Target: an anti-anti-sigma factor from Actinoplanes.

Target sequence: MSSGDDTSLGVSGTFRLHLQAGDVVPGGPVPLILGGELDRVEADRLLAAITVLVREHPGRPIALDAGRLMFLDSGGVRALLGCQQFAEAAGSRLSIVAAGPIVHQVLEITGLLEIFGSPVEVLPER

Starting minibinder: MKISKASEEVLAKVEEYGKKMKKILRENGGNITPETFEKLDEILDEGQEFFDEYPKELRKEEEEQ

The two are predicted to dock like this:
């Protein structure tokens, strides 16, 4: 059961948001890698991840790498804003350091670049 | 399953509610006070009705849990 099956992206079902904490470099931001799709259904998983990182790394900024995030709707935007307010209340803050073209456009159109910073645009191919 | 399939329709819908959000954020200097968040939340609820209809299969399976 645990061997050789590529359905590890989801147990029997598919999680649409993929989250991975990156390696924390002393003095640097705490990286969190976002992939797949972020909407209101997945919002609690994002908040849970942010909560863990804030507890483990108090006062450290968190850098969201959204270069693999392929979908962001209004529920996902709400989730990002809620996580930012949570992080700031806990003495931290979030920034988005990378995004693909679609997510970058969503952040630009909604005005979230002023809150999360201007991510480096990740090319979709190659 | 076409959640990311309608990129043009998604971006057009985002433009509709996103312009309202950007205006509010700029008027408040980029700060999200509780009052500002309530207004943003109302705008985001309007956008959510569109997205709730589009990816029905995945969302319905999640809610049944």
């Amino acid at each position: 059961m645990s061997s050789g099956d590529d359905t590890s992206l989801g147990v029997s079902g598919t999680f649409r948001l993929h989250l991975q904490a990156g390696d924390v470099v002393p003095g640097g931001p705490v990286p969190l890698i976002l992939g797949g799709e972020l909407d209101r259904v997945e919002a609690d998983r994002l908040l849970a991840a942010i909560t863990v990182l804030v507890r483990e790394h108090p006062g450290r900024p968190i850098a969201l790498d959204a270069g693999r995030l392929m979908f962001l709707d209004s529920g996902g935007v709400r989730a990002l804003l809620g996580c930012q307010q949570f992080a700031e209340a806990a003495g931290s803050r979030l920034s988005i350091v990378a995004a693909g073209p679609i997510v970058h456009q969503v952040l630009e159109i909604t005005g979230l670049l002023e809150i999360f910073g201007s991510p480096v645009e990740v090319l979709p191919e190659r | 399953m076409k959640i990311s399939k309608a990129s043009e329709e998604v971006l057009a819908k985002v433009e509709e509610y996103g312009k309202k959000m950007k205006k509010i954020l700029r008027e408040n200097g980029g700060n999200i006070t509780p009052e500002t968040f309530e207004k943003l939340d109302e705008i985001l609820d309007e956008g959510q009705e569109f997205f709730d209809e589009y990816p029905k299969e995945l969302r319905k399976e999640e809610e049944e849990q």

All structures and binding effects described here are computed predictions, not laboratory measurements.

The first mutant is G18D/K22R, in the binder's first helix. G18 grazes target I109 and T110, while K22 hydrogen-bonds to the backbone of target E108 and rests against G111. In silico, G18D/K22R should raise affinity for the target. D18 packs against target I109 and hydrogen-bonds to the G111 backbone. R22 keeps the lysine's contacts and adds a salt bridge to target E114. These polar links may explain the gain, although the whole binder also shifts. This mutant becomes the parent sequence.

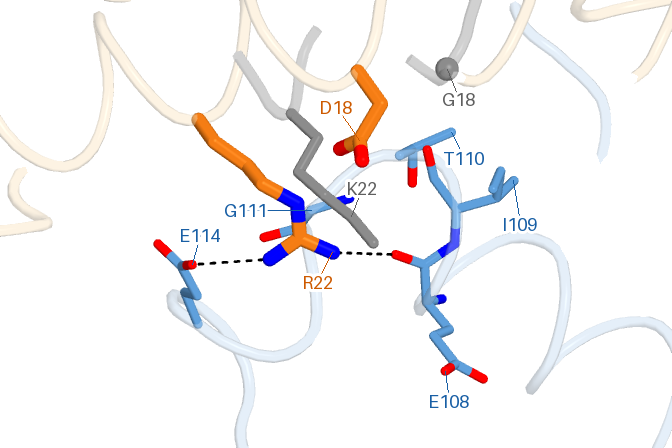
G18D/K22R beside target E108, I109, G111 and E114, with old side chains gray, new ones orange and target residues blue. Throughout, dashed lines are the polar contacts of just the one model drawn; the text follows the consensus of the predictions, so the two can differ.

M21E/Q48I alters both helices. M21 lightly touches target L81, T110 and L112, and Q48 skims target S74 and R78. As long as M21E/Q48I is included, the binder is predicted to fall far short of the parent sequence. No reliable bound structure emerges. A charge beside the target's leucines could be costly, but its effect cannot be separated from that of Q48I.

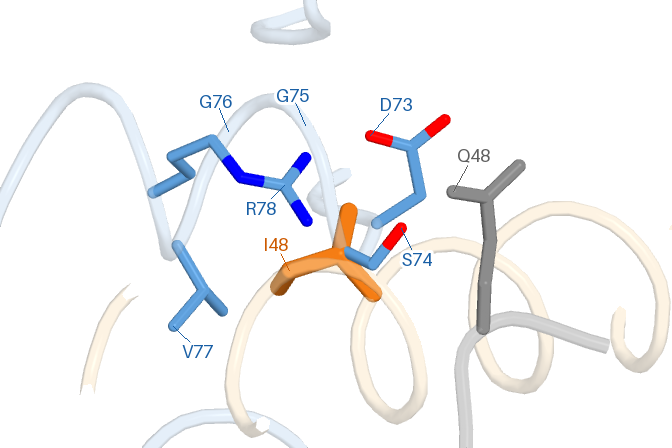
Q48I overlaid on the parent pose, beside target D73 through R78.

L58I/E62Q sits late in the second helix, where both original residues contact target I102 and L58 also reaches target Q105. If L58I/E62Q is made, predicted binding is likely to be poorer. Both new side chains still meet I102, but I58 loses Q105, and elsewhere binder E15 and F51 lose their packing against target I109 and S74, respectively. Isoleucine branches closer to the backbone than leucine and may fit less well here.

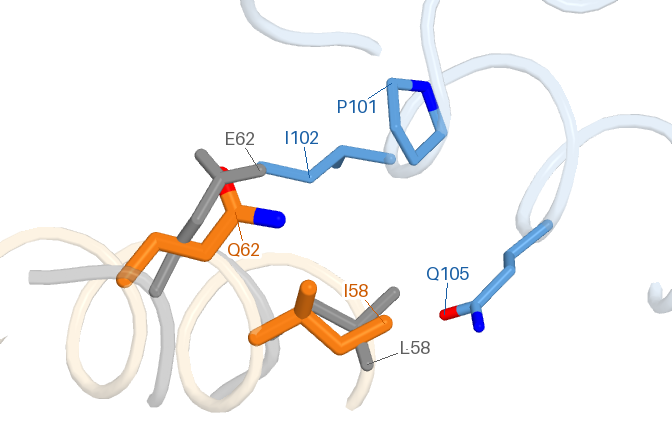
L58I/E62Q with target P101, I102 and Q105.

F51H/D52S changes the middle of the second helix. F51 lies against target S74 and T110. D52 hydrogen-bonds to the backbone and side chain of target S74, despite the nearby negative charge of target D73. Were the binder to take on F51H/D52S, the expected result would be a large loss of binding. The mutant cannot be placed on the target with confidence. Histidine is more polar than phenylalanine, and serine may be too short to keep the aspartate's bonds; either could be responsible.

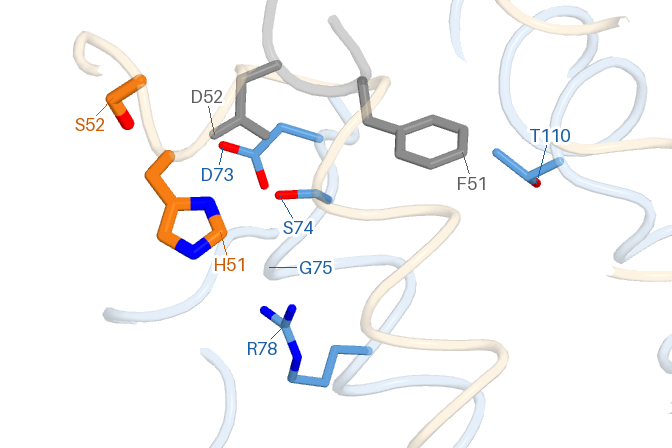
F51H/D52S overlaid on the parent pose, near target D73, S74 and T110.

P55A replaces a second-helix proline that contacts target F71, L72 and D73. Predicted outcome for P55A: binder likely tighter than the parent sequence. A55 retains F71 and D73, and binder P34 now meets target Q85. The contacts offer little explanation, but alanine restores a backbone NH and probably allows a more regular helix. P55A is carried forward.

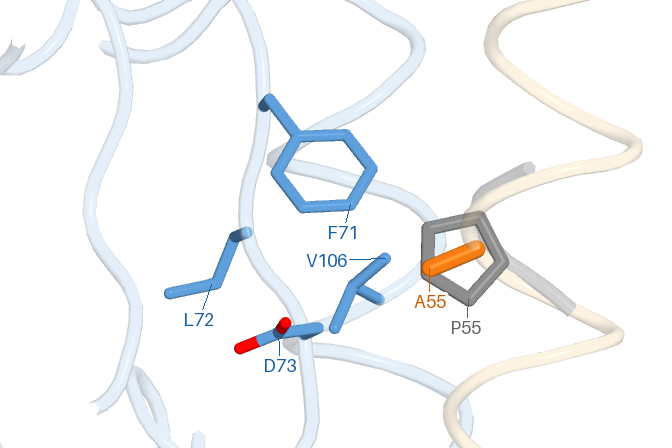
P55A with target F71, L72, D73 and V106.

The next mutant is M21F/R59I/E62D. M21 sits at the edge of target L81, T110 and L112. In the second helix, R59 forms a salt bridge with target E37 and leans on F71, while E62 touches target I102. Against the parent sequence, this mutant likely loses on predicted binding. F21 packs more fully against the methionine's neighbors and I59 meets target F71 and I102, but the salt bridge is gone and D62 has no lasting contact. Those losses may outweigh the added hydrophobic packing.

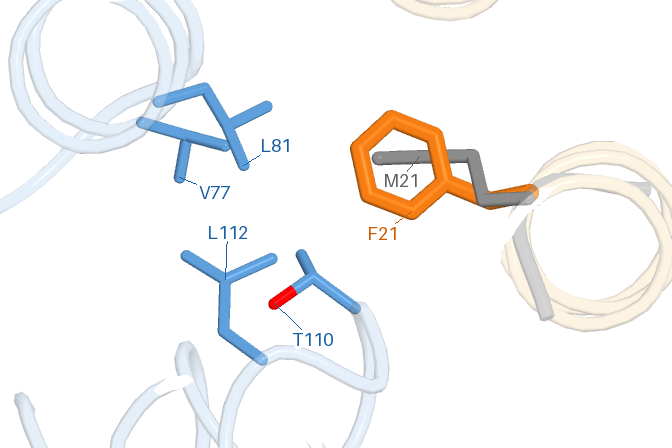
M21F among target V77, L81, T110 and L112.

I3V/G30Y/D52S combines loop and helix replacements. Loop residues I3 and G30 make only glancing contact, I3 with target Q105 and G30 with target E88 and I115. D52 lies against target D73 and hydrogen-bonds to S74. In silico, I3V/G30Y/D52S should lower affinity sharply. The bound arrangement is too uncertain to read. D52S is shared with an earlier large predicted loss, which casts suspicion on it without isolating it.

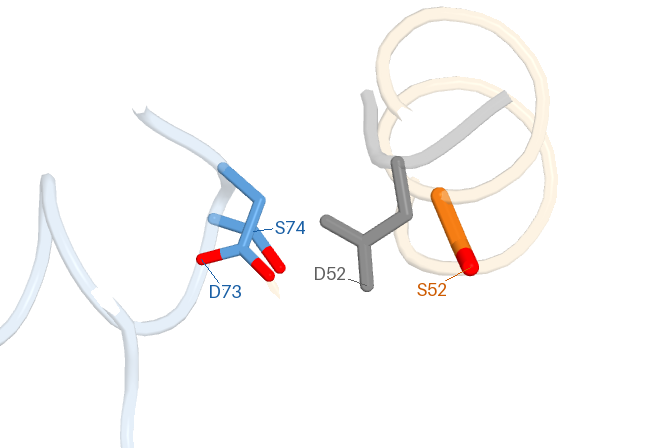
D52S beside target D73 and S74.

F37L/L58R/R59E touches both ends of the second helix. F37 covers target R78, L81, G82 and Q85, L58 contacts target I102 and Q105, and R59 pairs with target E37 while resting on F71. As long as these replacements are included, the binder is expected to underperform the parent sequence by a wide margin. Modelling gives no dependable complex. Plausible causes include less hydrophobic cover at binder positions 37 and 58, and repulsion between E59 and target E37.

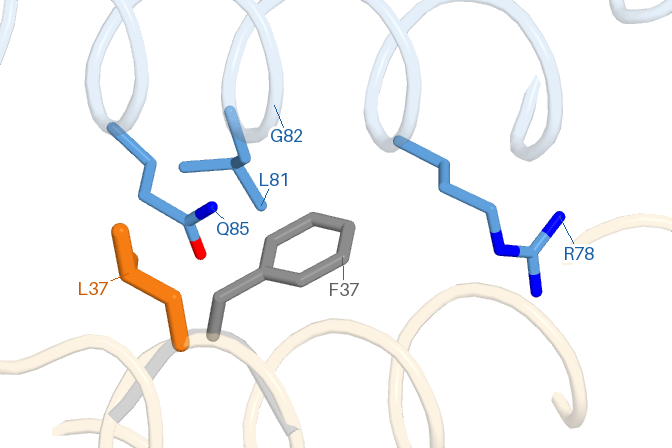
F37L overlaid on the parent pose, with target R78, L81, G82 and Q85.

D41V/F51V puts valines into the second helix, where D41 forms a salt bridge with target R78 and F51 contacts target T110. If D41V/F51V is made, computed binding is likely to be comparable. V41 still lies against R78 without the charge pairing, and V51 meets target S74 and T110. Neither the salt bridge nor the ring seems essential, though opposing effects could cancel. The parent sequence stays unchanged.

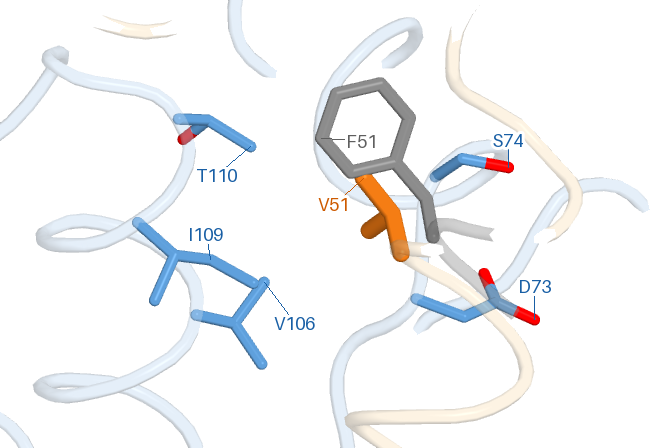
F51V with target D73, S74, V106, I109 and T110.

N31R/I32V/D41S involves the loop between the helices. There N31 brushes target E88, while I32 nestles among target L81, Q84, Q85 and I115 and hydrogen-bonds through its backbone to E88. D41 pairs with target R78. Were the binder to take on all three, the modelled result would be improved binding. V32 keeps most of the isoleucine's contacts, while R31 only grazes E88 and S41 only grazes R78. Binder M21 and L40 gain packing against target L112, and binder F51 against target I109. The benefit may come from this resettling, with no single replacement identifiable as its cause. All three enter the parent sequence.

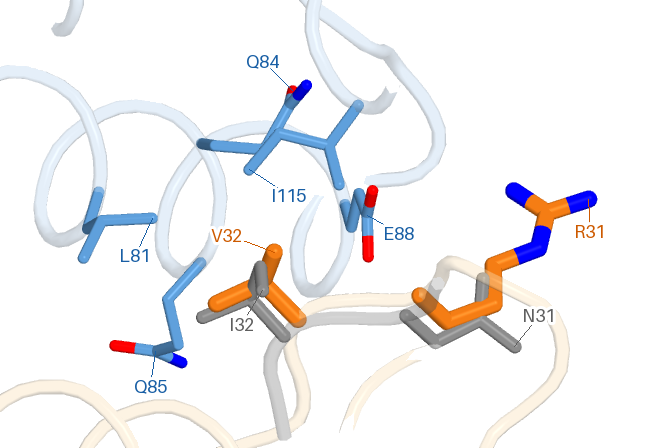
N31R/I32V with target L81, Q84, Q85, E88 and I115.

I3Q changes a residue near the binder's N-terminus that has no persistent target contact. Predicted outcome for I3Q: binder likely on par with the parent sequence. Q3 finds no stable partner either, presumably because it lies outside the interface. The replacement is not kept.

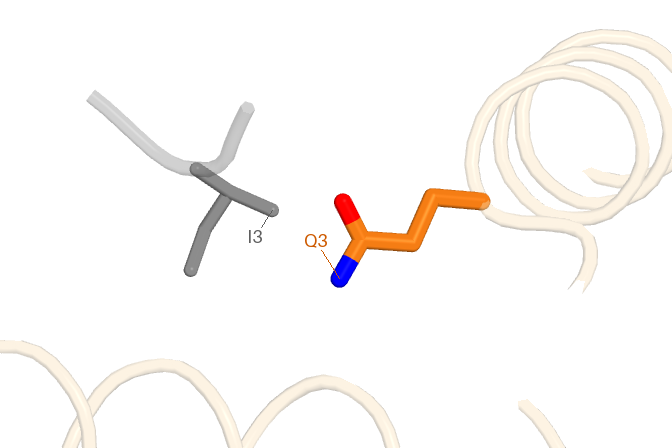
I3Q, with the old binder overlaid on the new pose and no target residue close enough to draw.

In V32F/A55M, the outgoing valine contacts target Q84, Q85 and I115 and bonds through its backbone to E88, while the alanine meets target F71 and D73. Against the parent sequence, V32F/A55M likely loses on modelled binding. F32 adds packing with target L81 and E88, and M55 trades target F71 for V106. Meanwhile, binder M21 and L40 lose target L112, and binder F51 loses target S74. The bulkier side chains may gain local contact at the expense of the overall fit.

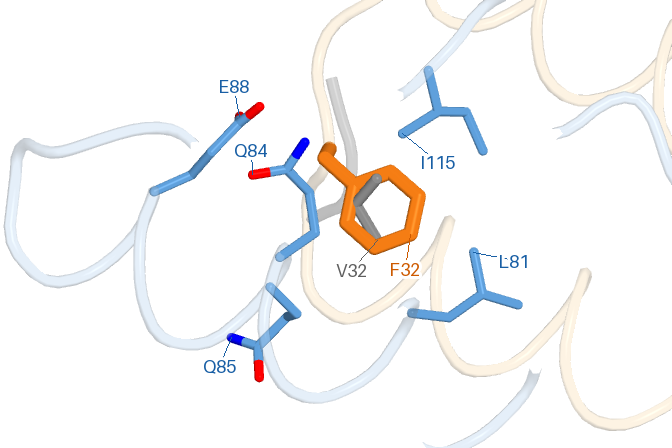
V32F among target L81, Q84, Q85, E88 and I115.

V14S/D18G places a serine in the first helix and restores its original glycine. V14 rests on target I109, and D18 now only skims target E108 and G111. In silico, V14S/D18G should raise affinity for the target. S14 keeps the I109 contact, and G18 lightly touches target I109 and T110. Binder E15 regains I109, and binder R22 recovers its bond to the target E108 backbone and its packing with G111, although contacts with target L112 and a salt bridge to R78 are lost. Smaller residues may let this helix sit closer. The result also hints that G18D was not what helped earlier. Both replacements are kept.

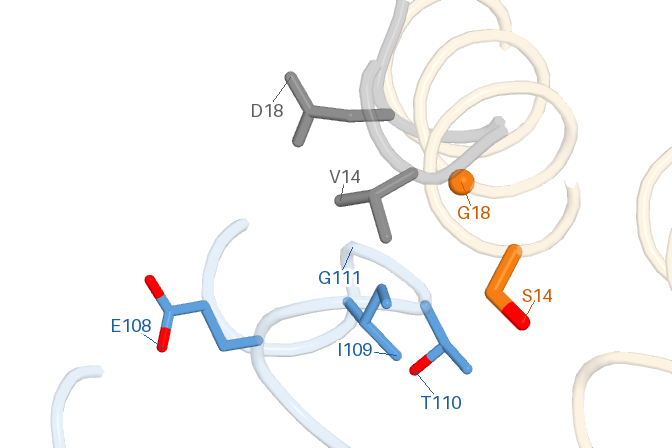
V14S/D18G beside target E108, I109, T110 and G111.

D52E/A55Y/L58D runs along one face of the second helix. D52 hydrogen-bonds to target S74, A55 contacts target F71 and D73, and L58 lies on target I102 and Q105. As long as this set is included, the binder is predicted to trail the parent sequence badly. E52 preserves the S74 bonds, but Y55 meets target V106 instead of F71 and D73, D58 loses I102, and binder R59 loses its salt bridge to target E37. Bulk at position 55 and charge at 58 are plausible causes.

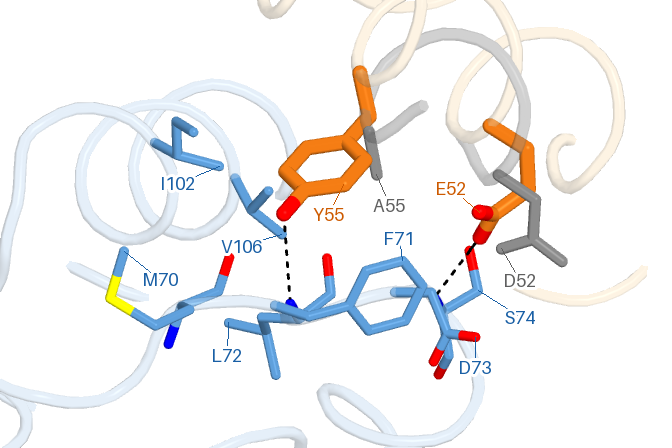
D52E/A55Y with target F71, D73, S74, I102 and V106.

F37L/F51Y/R59P also lies in the second helix. F37 spans target R78, L81, G82 and Q85, F51 contacts target S74, I109 and T110, and R59 pairs with target E37 while touching F71 and I102. If F37L/F51Y/R59P is made, predicted binding is likely to be much poorer. No trustworthy binding geometry results. Proline may disrupt the helix and cannot form the salt bridge, though the smaller L37 or the hydroxyl of Y51 could also contribute.

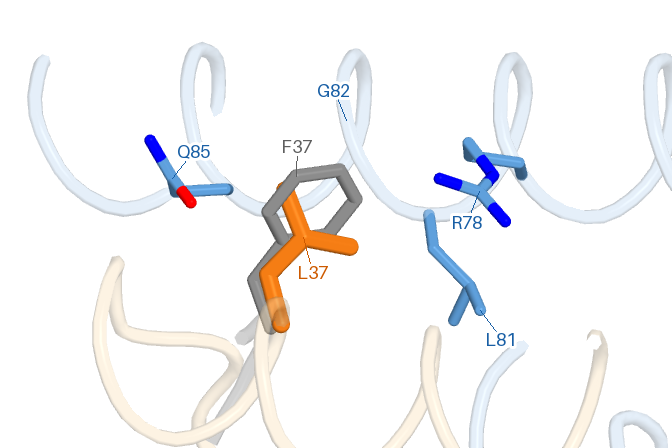
F37L beside target R78, L81, G82 and Q85.

M1L/E62R alters both ends of the binder. M1 has no consistent target contact, and E62 rests against target I102. Were the binder to take on M1L/E62R, the expected result would be essentially no change in binding. L1 just reaches target Q105, and R62 keeps the I102 contact, which suggests that side-chain length matters there more than charge. Neither replacement is kept.

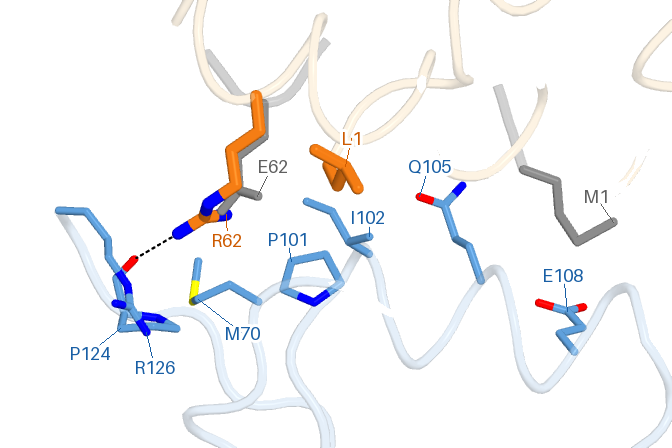
M1L/E62R with target residues including P101, I102, Q105 and E108.

The best design overall carries V14S/K22R/N31R/I32V/D41S/P55A. It has a confidently modelled interface and is predicted to bind far better than the starting minibinder.

Final sequence: MKISKASEEVLAKSEEYGKKMRKILRENGGRVTPETFEKLSEILDEGQEFFDEYAKELRKEEEEQ

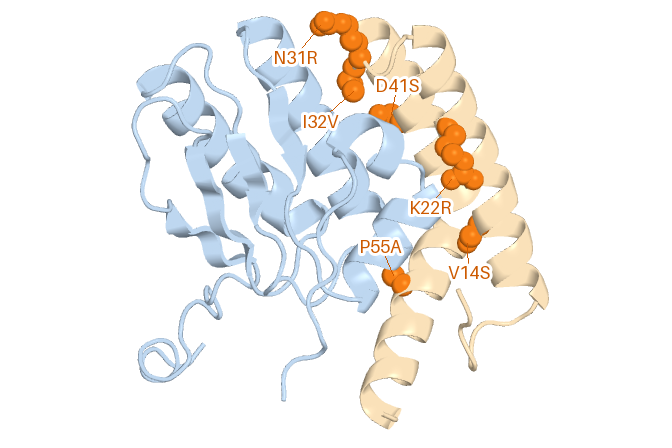
The final complex, with the target pale blue, the binder pale orange and side chains that differ from the start as orange spheres.

The predictions favor a binder whose second helix lays hydrophobic side chains along the target: F37, L40 and L44 against the target helix from V77 to Q85, F51 against target I109 and T110, and L58 against target I102. Polar contacts accompany them, with binder D52 bonding to target S74 and binder R59 pairing with target E37. Alanine is preferred to proline at binder position 55, the only gain traced to a single replacement, while position 41 need not be acidic.

In the first helix and loop, the predictions favor small residues at binder positions 14 and 18 facing target I109, arginines at 22 and 26 near target E114, and a compact hydrophobic residue at 32. On the less certain evidence of combined replacements, they disfavor glutamate at binder position 21, bulky side chains at 32 and 55, leucine at 37, polar rings at 51, serine at 52, charge at 58 and removal of the arginine at 59.